The starting design is a helical minibinder of 94 residues that lays its first helix against a largely helical surface of a terminase from Bacillota. All structures and binding effects described here are predicted by computation, and none has been measured.

Target sequence: MSGKNVTEKEKRIDKEKKRLKSITSELSKEKQEVADGLIDEIAFMRATLENLKAEINENGEVDIMPQGEYSIRRQSPELQSYNTMIQRYTTACKTLFDLLPDEVVVESSDDFENF

Starting design: SESDSRDLLEDFQEGIVTQAFFLADFLKSNNEKEIKESVSSVKKLILSLNKKEQEKLREFVKNNDYDSETKRVVKIILDSPKEDVEEIIKKLKQ

The predicted pose of the binder on its target:
């Protein structure tokens, strides 16, 4: 299973980078340099979050003991890492999204291609 | 190729909702430090959205299969994102 995980994660990172580069392909050169760094970070974090989520779910090791002994949520290292990384990931996605040009809202009623 | 530009907005929206899921969990454990940090983070992200984007987030939450408590957390913050963190926490703890 281990060799599969390395290859699979690398494939997901590469796929995500391609997706994000396609989304940002029309940015100015200055914005492109910022976007390229964010794309690398986002792609890595997304693949890592997917792996962490799978580990958390597969083992049920959230170790939440709501009854009694410790109603914790526990503290698995994977859950703690997930919580920290999701904040960074979300912020990076927003920062990248803010680099995109606003969508032009054109009144479609005046676009008579459909008539 | 398989993705389009709309996926980046959805990634951001999913990130917000995932943080709301953790916030709901922190509320159950009454973990005050994490509650404050999570409310502040989600509130800040929502405030960075314009009105149209906030409506899209509301639709995203409605159209996806999230648990009811997570949906409640997002809705409460979306409904009054400019309230102080403490007021939002009061509403969340009802």
């Amino acid at each position: 299973m281990s060799g599969k995980n390395v290859t699979e994660k690398e494939k997901r990172i590469d796929k995500e980078k391609k997706r994000l580069k396609s989304i940002t392909s029309e940015l100015s050169k200055e914005k492109q340099e910022v976007a390229d760094g964010l794309i690398d970070e986002i792609a890595f974090m997304r693949a890592t979050l997917e792996n962490l989520k799978a580990e958390i779910n597969e083992n049920g090791e959230v170790d939440i003991m709501p009854q009694g002994e410790y109603s914790i949520r526990r503290q698995s290292p994977e859950l703690q890492s997930y919580n920290t990384m999701i904040q960074r990931y979300t912020t990076a996605c927003k920062t990248l999204f803010d680099l995109l040009p606003d969508e032009v809202v054109v009144e479609s009623s005046d676009d008579f291609e459909n008539f | 190729s398989e993705s389009d530009s709309r996926d980046l907005l959805e990634d951001f929206q999913e990130g917000i909702v995932t943080q709301a899921f953790f916030l709901a969990d922190f509320l159950k454990s009454n973990n005050e430090k994490e509650i404050k940090e999570s409310v502040s983070s989600v509130k800040k992200l929502i405030l960075s959205l314009n009105k149209k984007e906030q409506e899209k987030l509301r639709e995203f939450v409605k159209n996806n299969d999230y648990d009811s408590e997570t949906k409640r957390v997002v809705k409460i913050i979306l409904d009054s994102p400019k309230e102080d963190v403490e007021e939002i926490i009061k509403k969340l703890k009802q």

Near the beginning of binder helix 1, L8 sits among target L20, I23, L96 and F97, and binder L9 also rests on F97. Binder D11 forms salt bridges with target R19 and R46, while binder F12 lies against target T90 and K94. Farther along, binder T18, Q19, F22 and F26 follow the target helix from L79 to T90. Binder helix 2 and the following loop add contacts to target T90 and K94. Each mutant is compared with the reference, the best design up to that point, and all replacements are in the binder.

The first mutant is S5->A + D7->F + F26->Y + S29->D. S5 and D7 graze target I23 and R19 respectively, F26 rests on target N83, and S29 has no lasting partner. The modelled interaction gets weaker. A5, F7 and Y26 make only glancing contacts, D29 stays free, and the binder shifts, separating L8 from target I23. An aromatic ring left poorly buried at position 7 may contribute, although no single replacement can be blamed.

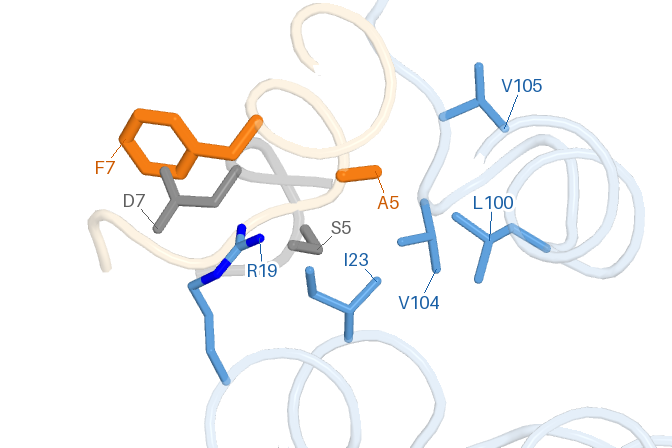
S5->A + D7->F near target R19, I23 and L100, with old side chains in gray, new ones in orange and target residues in blue. Throughout, dashed lines are the polar contacts of just the one model drawn; the text follows the consensus of the predictions, so the two can differ.

In S5->R + D7->Q + K52->E + E53->L, the same two lightly engaged positions change along with two in helix 3, where K52 is free and E53 skims target F97. This strengthens the modelled interaction, and the mutant becomes the reference. In a shifted pose, R5 lies along target F97 and L100 and hydrogen-bonds to the backbone of target P101, while L53 also settles on F97. Q7 and E52 add no contacts. Better cover for this hydrophobic patch is a plausible explanation.

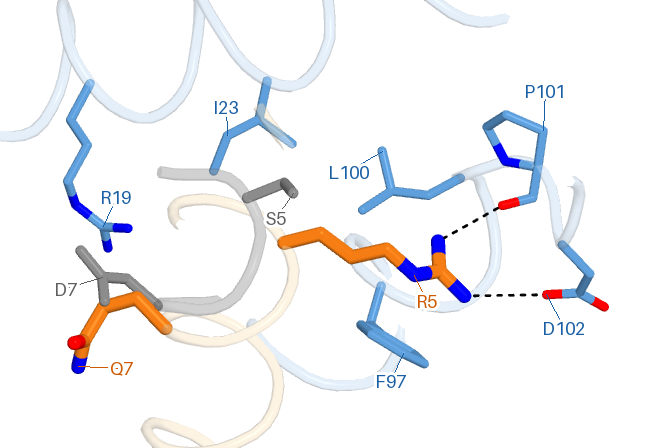
S5->R + D7->Q with target R19, F97, L100 and P101.

R5->A + F26->H removes that arginine and alters a ring that now only brushes target Q75 and N83. The modelled interaction is essentially unchanged. Both new residues touch the target only lightly, which suggests that the contacts of R5 are dispensable. As with any mutant that merely matches the reference, the replacements are not carried forward.

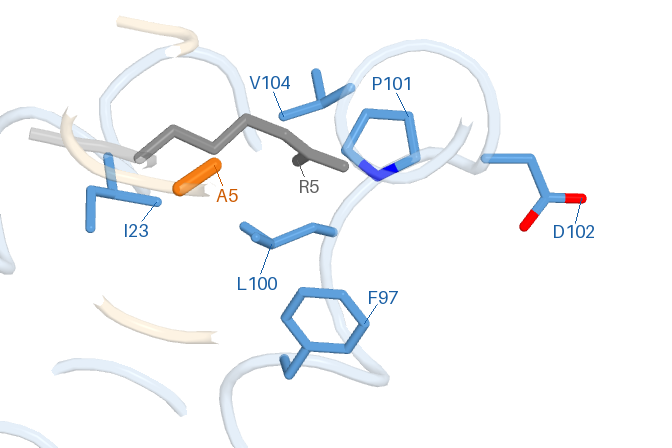
R5->A beside target F97, L100 and P101.

D11->Q + S48->K replaces the aspartate that pairs with target R19 and R46, close to the like-charged target E16, and a serine that shares a backbone hydrogen bond with target K94. Predicted strength stays about level. Q11 hydrogen-bonds to target E16, R19 and Y89, and K48 lies against target K94. New hydrogen bonds and relief from repulsion may offset the lost salt bridges.

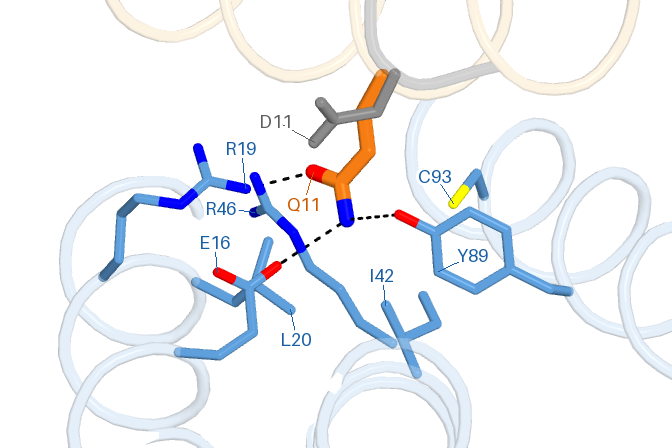
D11->Q among target E16, R19, R46 and Y89.

E2->N changes a residue with no stable partner in the reference. The modelled interaction holds steady. N2 meets target E103, but a contact so near the binder's end is probably worth little.

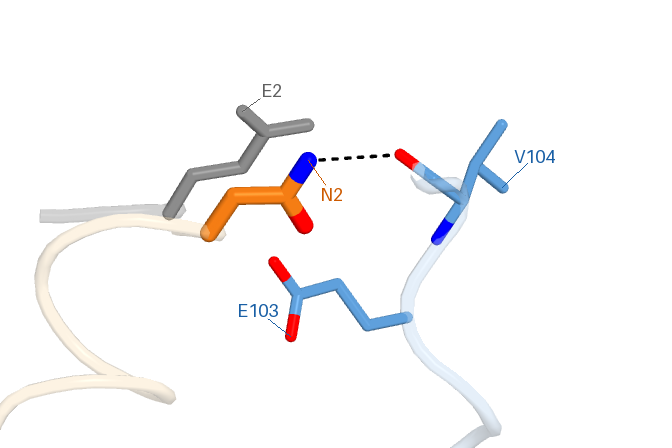
E2->N near target E103 and V104.

L8->M + G15->A + T18->Y + L53->E reaches across the interface. L8 contacts target C93, L96 and F97, G15 grazes target I86 and T90, T18 rests on target I86, and L53 covers target F97. The result is a weaker modelled interaction. M8 and A15 find more partners, but Y18 moves to target L49, E50 and K53, E53 largely leaves target F97, and the shifted binder loses its salt bridge to target R46. The bulky tyrosine or the loss of L53 could be responsible.

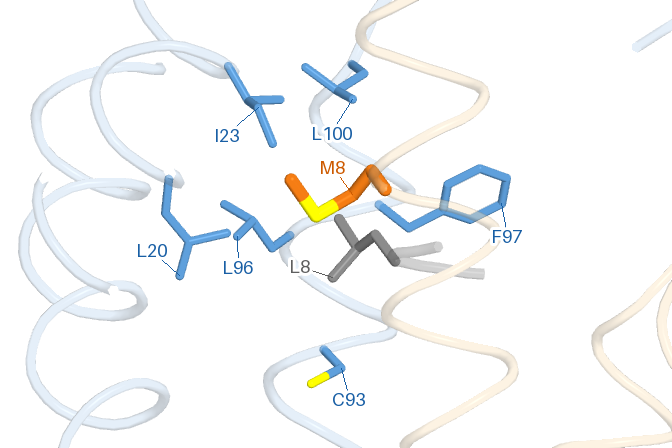
L8->M among target L20, I23, L96, F97 and L100.

L9->F enlarges a side chain that rests on target F97, and the modelled interaction changes little. F9 keeps that partner while binder F12 loses it, so the larger ring appears to redistribute packing without improving it.

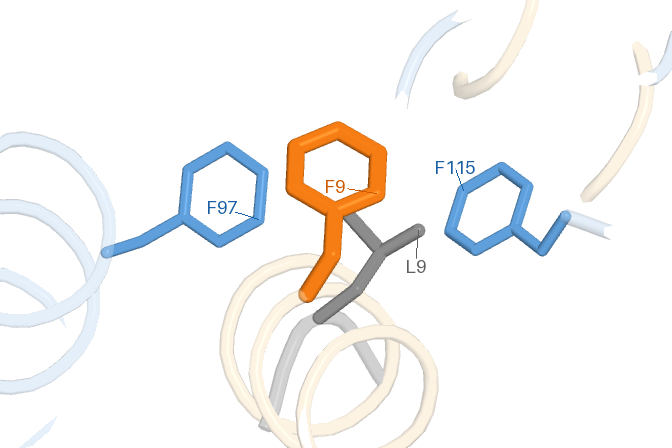
L9->F with target F97 and F115.

With E2->I, the unengaged glutamate becomes hydrophobic. There is no appreciable change in predicted binding. I2 only skims target E107, probably burying too little surface to matter.

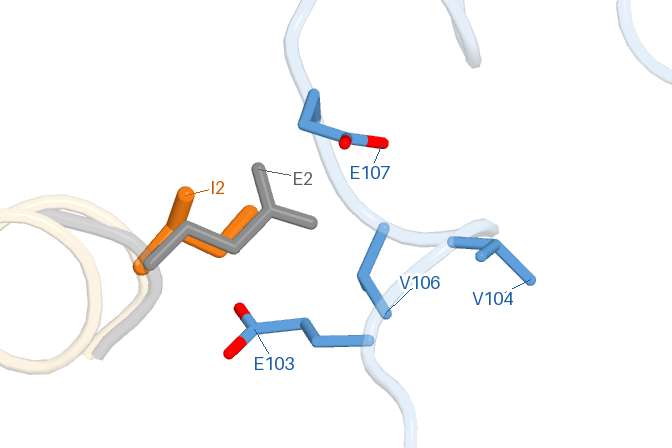
E2->I near target E103, V104 and E107.

R5->Y + F12->N replaces the arginine on target F97 and L100, along with the ring that lies against target C93, K94 and F97. The modelled interaction gets much weaker. Y5 retains the packing of R5, whereas N12 offers only a hydrogen bond to the backbone of target T90. The pose shifts, and binder Q19 loses its own bond to that threonine. Since position 5 tolerated alanine, lost hydrophobic contact at position 12 is the likelier cause.

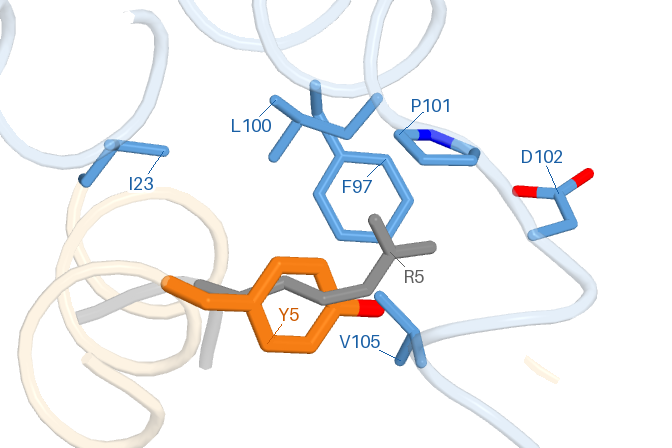
R5->Y beside target F97, L100 and V105.

F21->Y + D25->H alters two residues that lean on I72 in a target loop, with D25 also hydrogen-bonding to its backbone. The modelled interaction is about as strong as before. Y21 disengages and H25 just brushes target V62, so these loop contacts seem either minor or offset by new ones at target N83 and Q87.

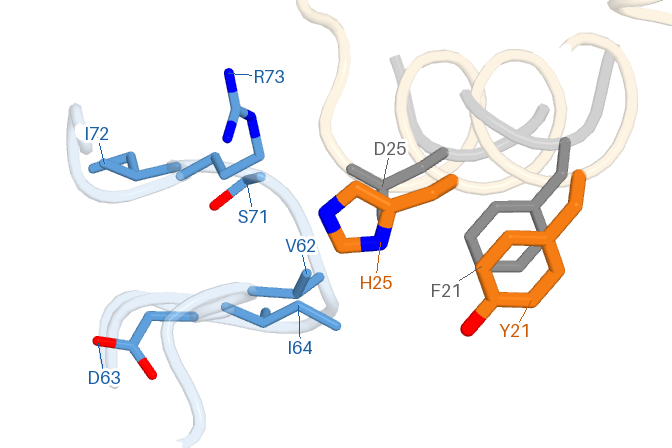
F21->Y + D25->H near target V62, I64 and I72.

S41->H, in helix 2, replaces a serine that only just reaches target Q87. Predicted strength remains much the same. The histidine makes fuller contact with the glutamine, but packing against this polar side chain seems to earn little.

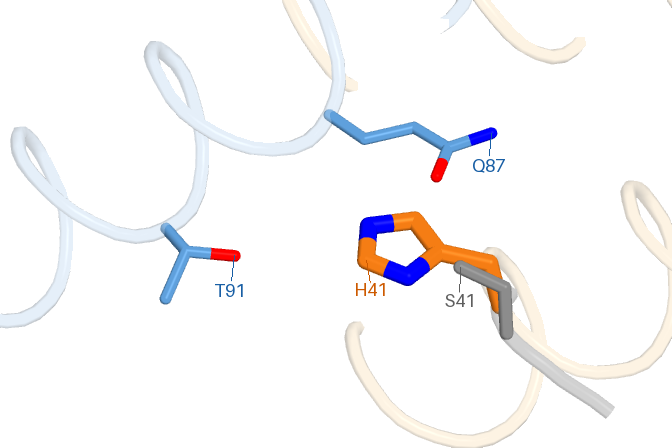
S41->H with target Q87 and T91.

E2->Q + F21->Y + D25->Q + K28->E changes both partners of target I72 again, together with the unengaged E2 and K28. The modelled interaction neither strengthens nor weakens appreciably. None of the new residues holds a contact, further suggesting that the grip on this loop residue is dispensable.

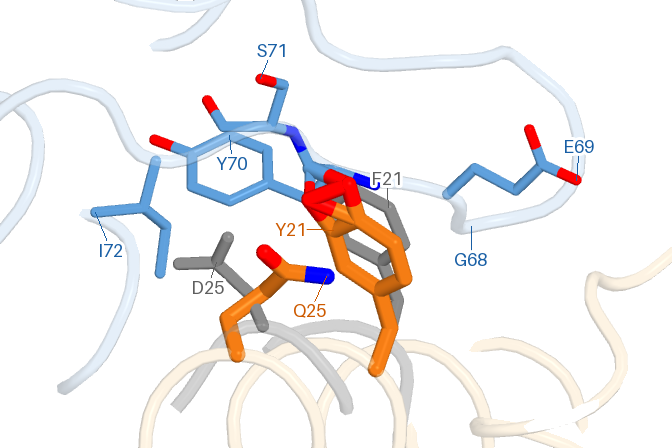
F21->Y + D25->Q beside target Y70, S71 and I72.

In E2->R + L8->D + Q19->R + L49->V, only E2 starts without a partner. L8 sits on target C93, L96 and F97, Q19 contacts target I86 and Q87 and hydrogen-bonds to target T90, and binder L49 rests on target K94. Here the modelled interaction becomes far weaker. The binder cannot be placed reliably, so its new contacts are unknown. A carboxylate facing a hydrophobic patch should be costly, although the arginine at binder position 19 and the other replacements may share the blame.

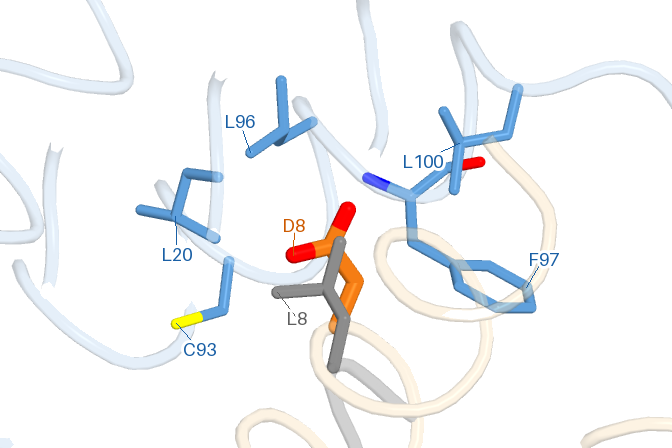
L8->D laid onto the reference pose, with target L20, C93, L96 and F97.

F22->L trims a ring that lies against target L79, Y82 and N83. The modelled interaction gets stronger, and L22 enters the reference. The leucine keeps target Y82 and N83, while binder T18 gains contact with Y82, Q19 hydrogen-bonds to the backbone of target I86, and D25 pairs with target R73. The smaller side chain may let its neighbours seat more closely.

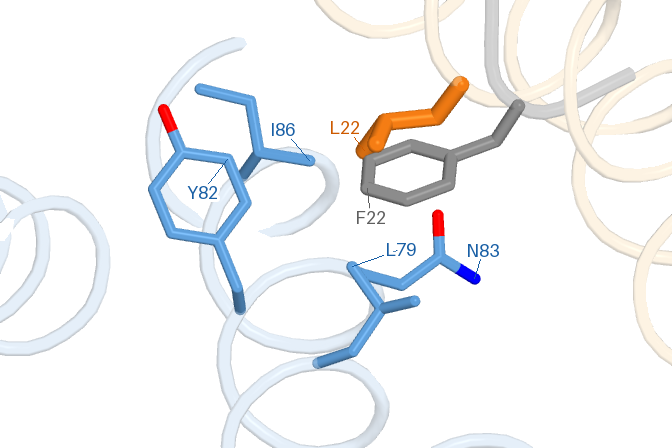
F22->L among target L79, Y82, N83 and I86.

F12->W enlarges the ring that now rests on target C93 and K94. This sharply weakens the modelled interaction. W12 keeps only target K94, and the newly gained bonds to target I86 and R73 disappear. The indole is probably too large for the site, disturbing the fit farther along the helix.

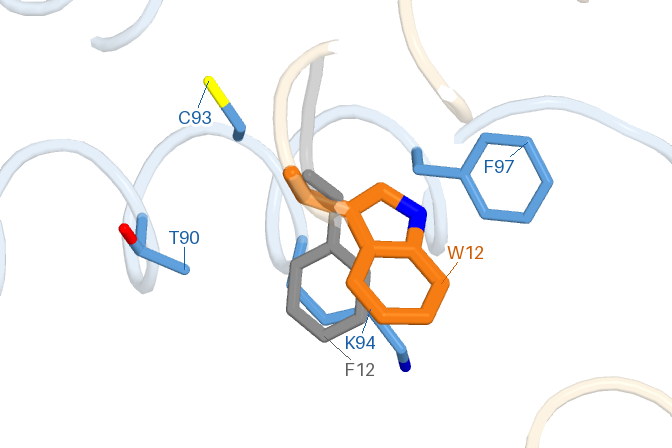
F12->W with target T90, C93, K94 and F97.

D11->E + F12->L lengthens the acid paired with target R19 and R46 and shrinks the residue on target C93 and K94. The mutant roughly matches the reference in predicted strength. E11 preserves both salt bridges and L12 retains target K94. Leucine loses target C93 just as tryptophan does, so excess bulk explains the tryptophan result better than that lost contact.

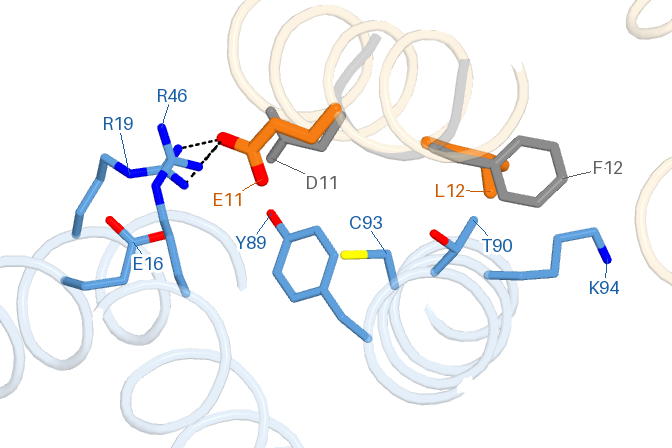
D11->E + F12->L among target R19, R46, C93 and K94.

D4->G + L8->I removes an aspartate lying against target I23 and reshapes the leucine on target L96, F97 and L100. A stronger modelled interaction results, and both replacements are kept. G4 makes only slight contact, while I8 takes up target I23 and retains F97 and L100. Removing a charge from this hydrophobic surface may help, as may the shape of isoleucine, but the two effects cannot be separated.

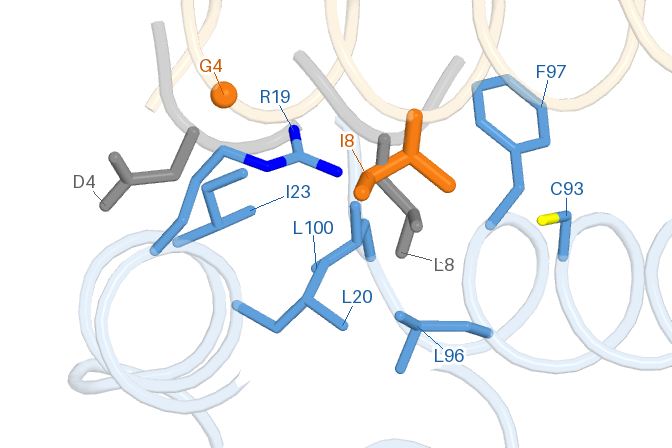
D4->G + L8->I near target I23, L96, F97 and L100.

The best design overall carries D4->G + S5->R + D7->Q + L8->I + F22->L + K52->E + E53->L. Its modelled interaction is far stronger than that of the starting design, and its interface is predicted with confidence. In this complex, binder R5 forms a salt bridge with target D102, and binder Q7 hydrogen-bonds to target R19.

Final design: SESGRRQILEDFQEGIVTQAFLLADFLKSNNEKEIKESVSSVKKLILSLNKELQEKLREFVKNNDYDSETKRVVKIILDSPKEDVEEIIKKLKQ

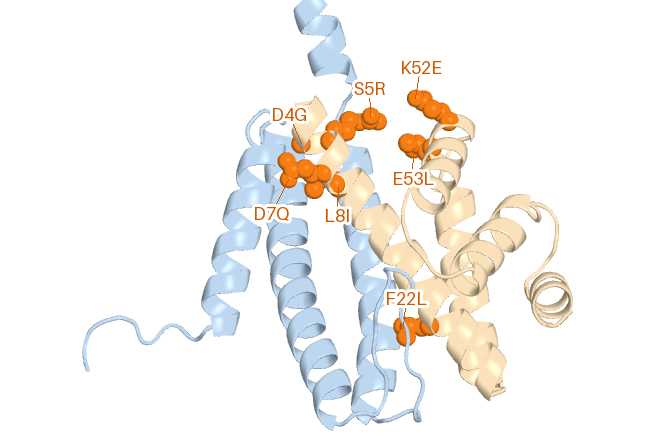
The final complex, with the target in pale blue, the binder in pale orange and side chains that differ from the start as orange spheres.

Against this target, the predictions favor a helix that covers the hydrophobic patch of target I23, F97 and L100 and continues past target K94 and T90 to Y82. Binder I8, L9 and L53 cover the patch, with glycine at position 4, although the gains there come only from combined replacements. Binder position 12 is best served by phenylalanine or leucine, and position 22 by leucine rather than phenylalanine. Binder Q19 supplies hydrogen bonds in the middle of the interface, and position 11 accepts an acid or glutamine opposite target R19. The replacements tried at binder positions 2, 21, 25 and 41 make little predicted difference. The predictions argue most directly against tryptophan at position 12 and, less certainly because other changes accompany them, against a small polar residue at 12, a negative charge at 8 or 53, tyrosine at 18 and arginine at 19.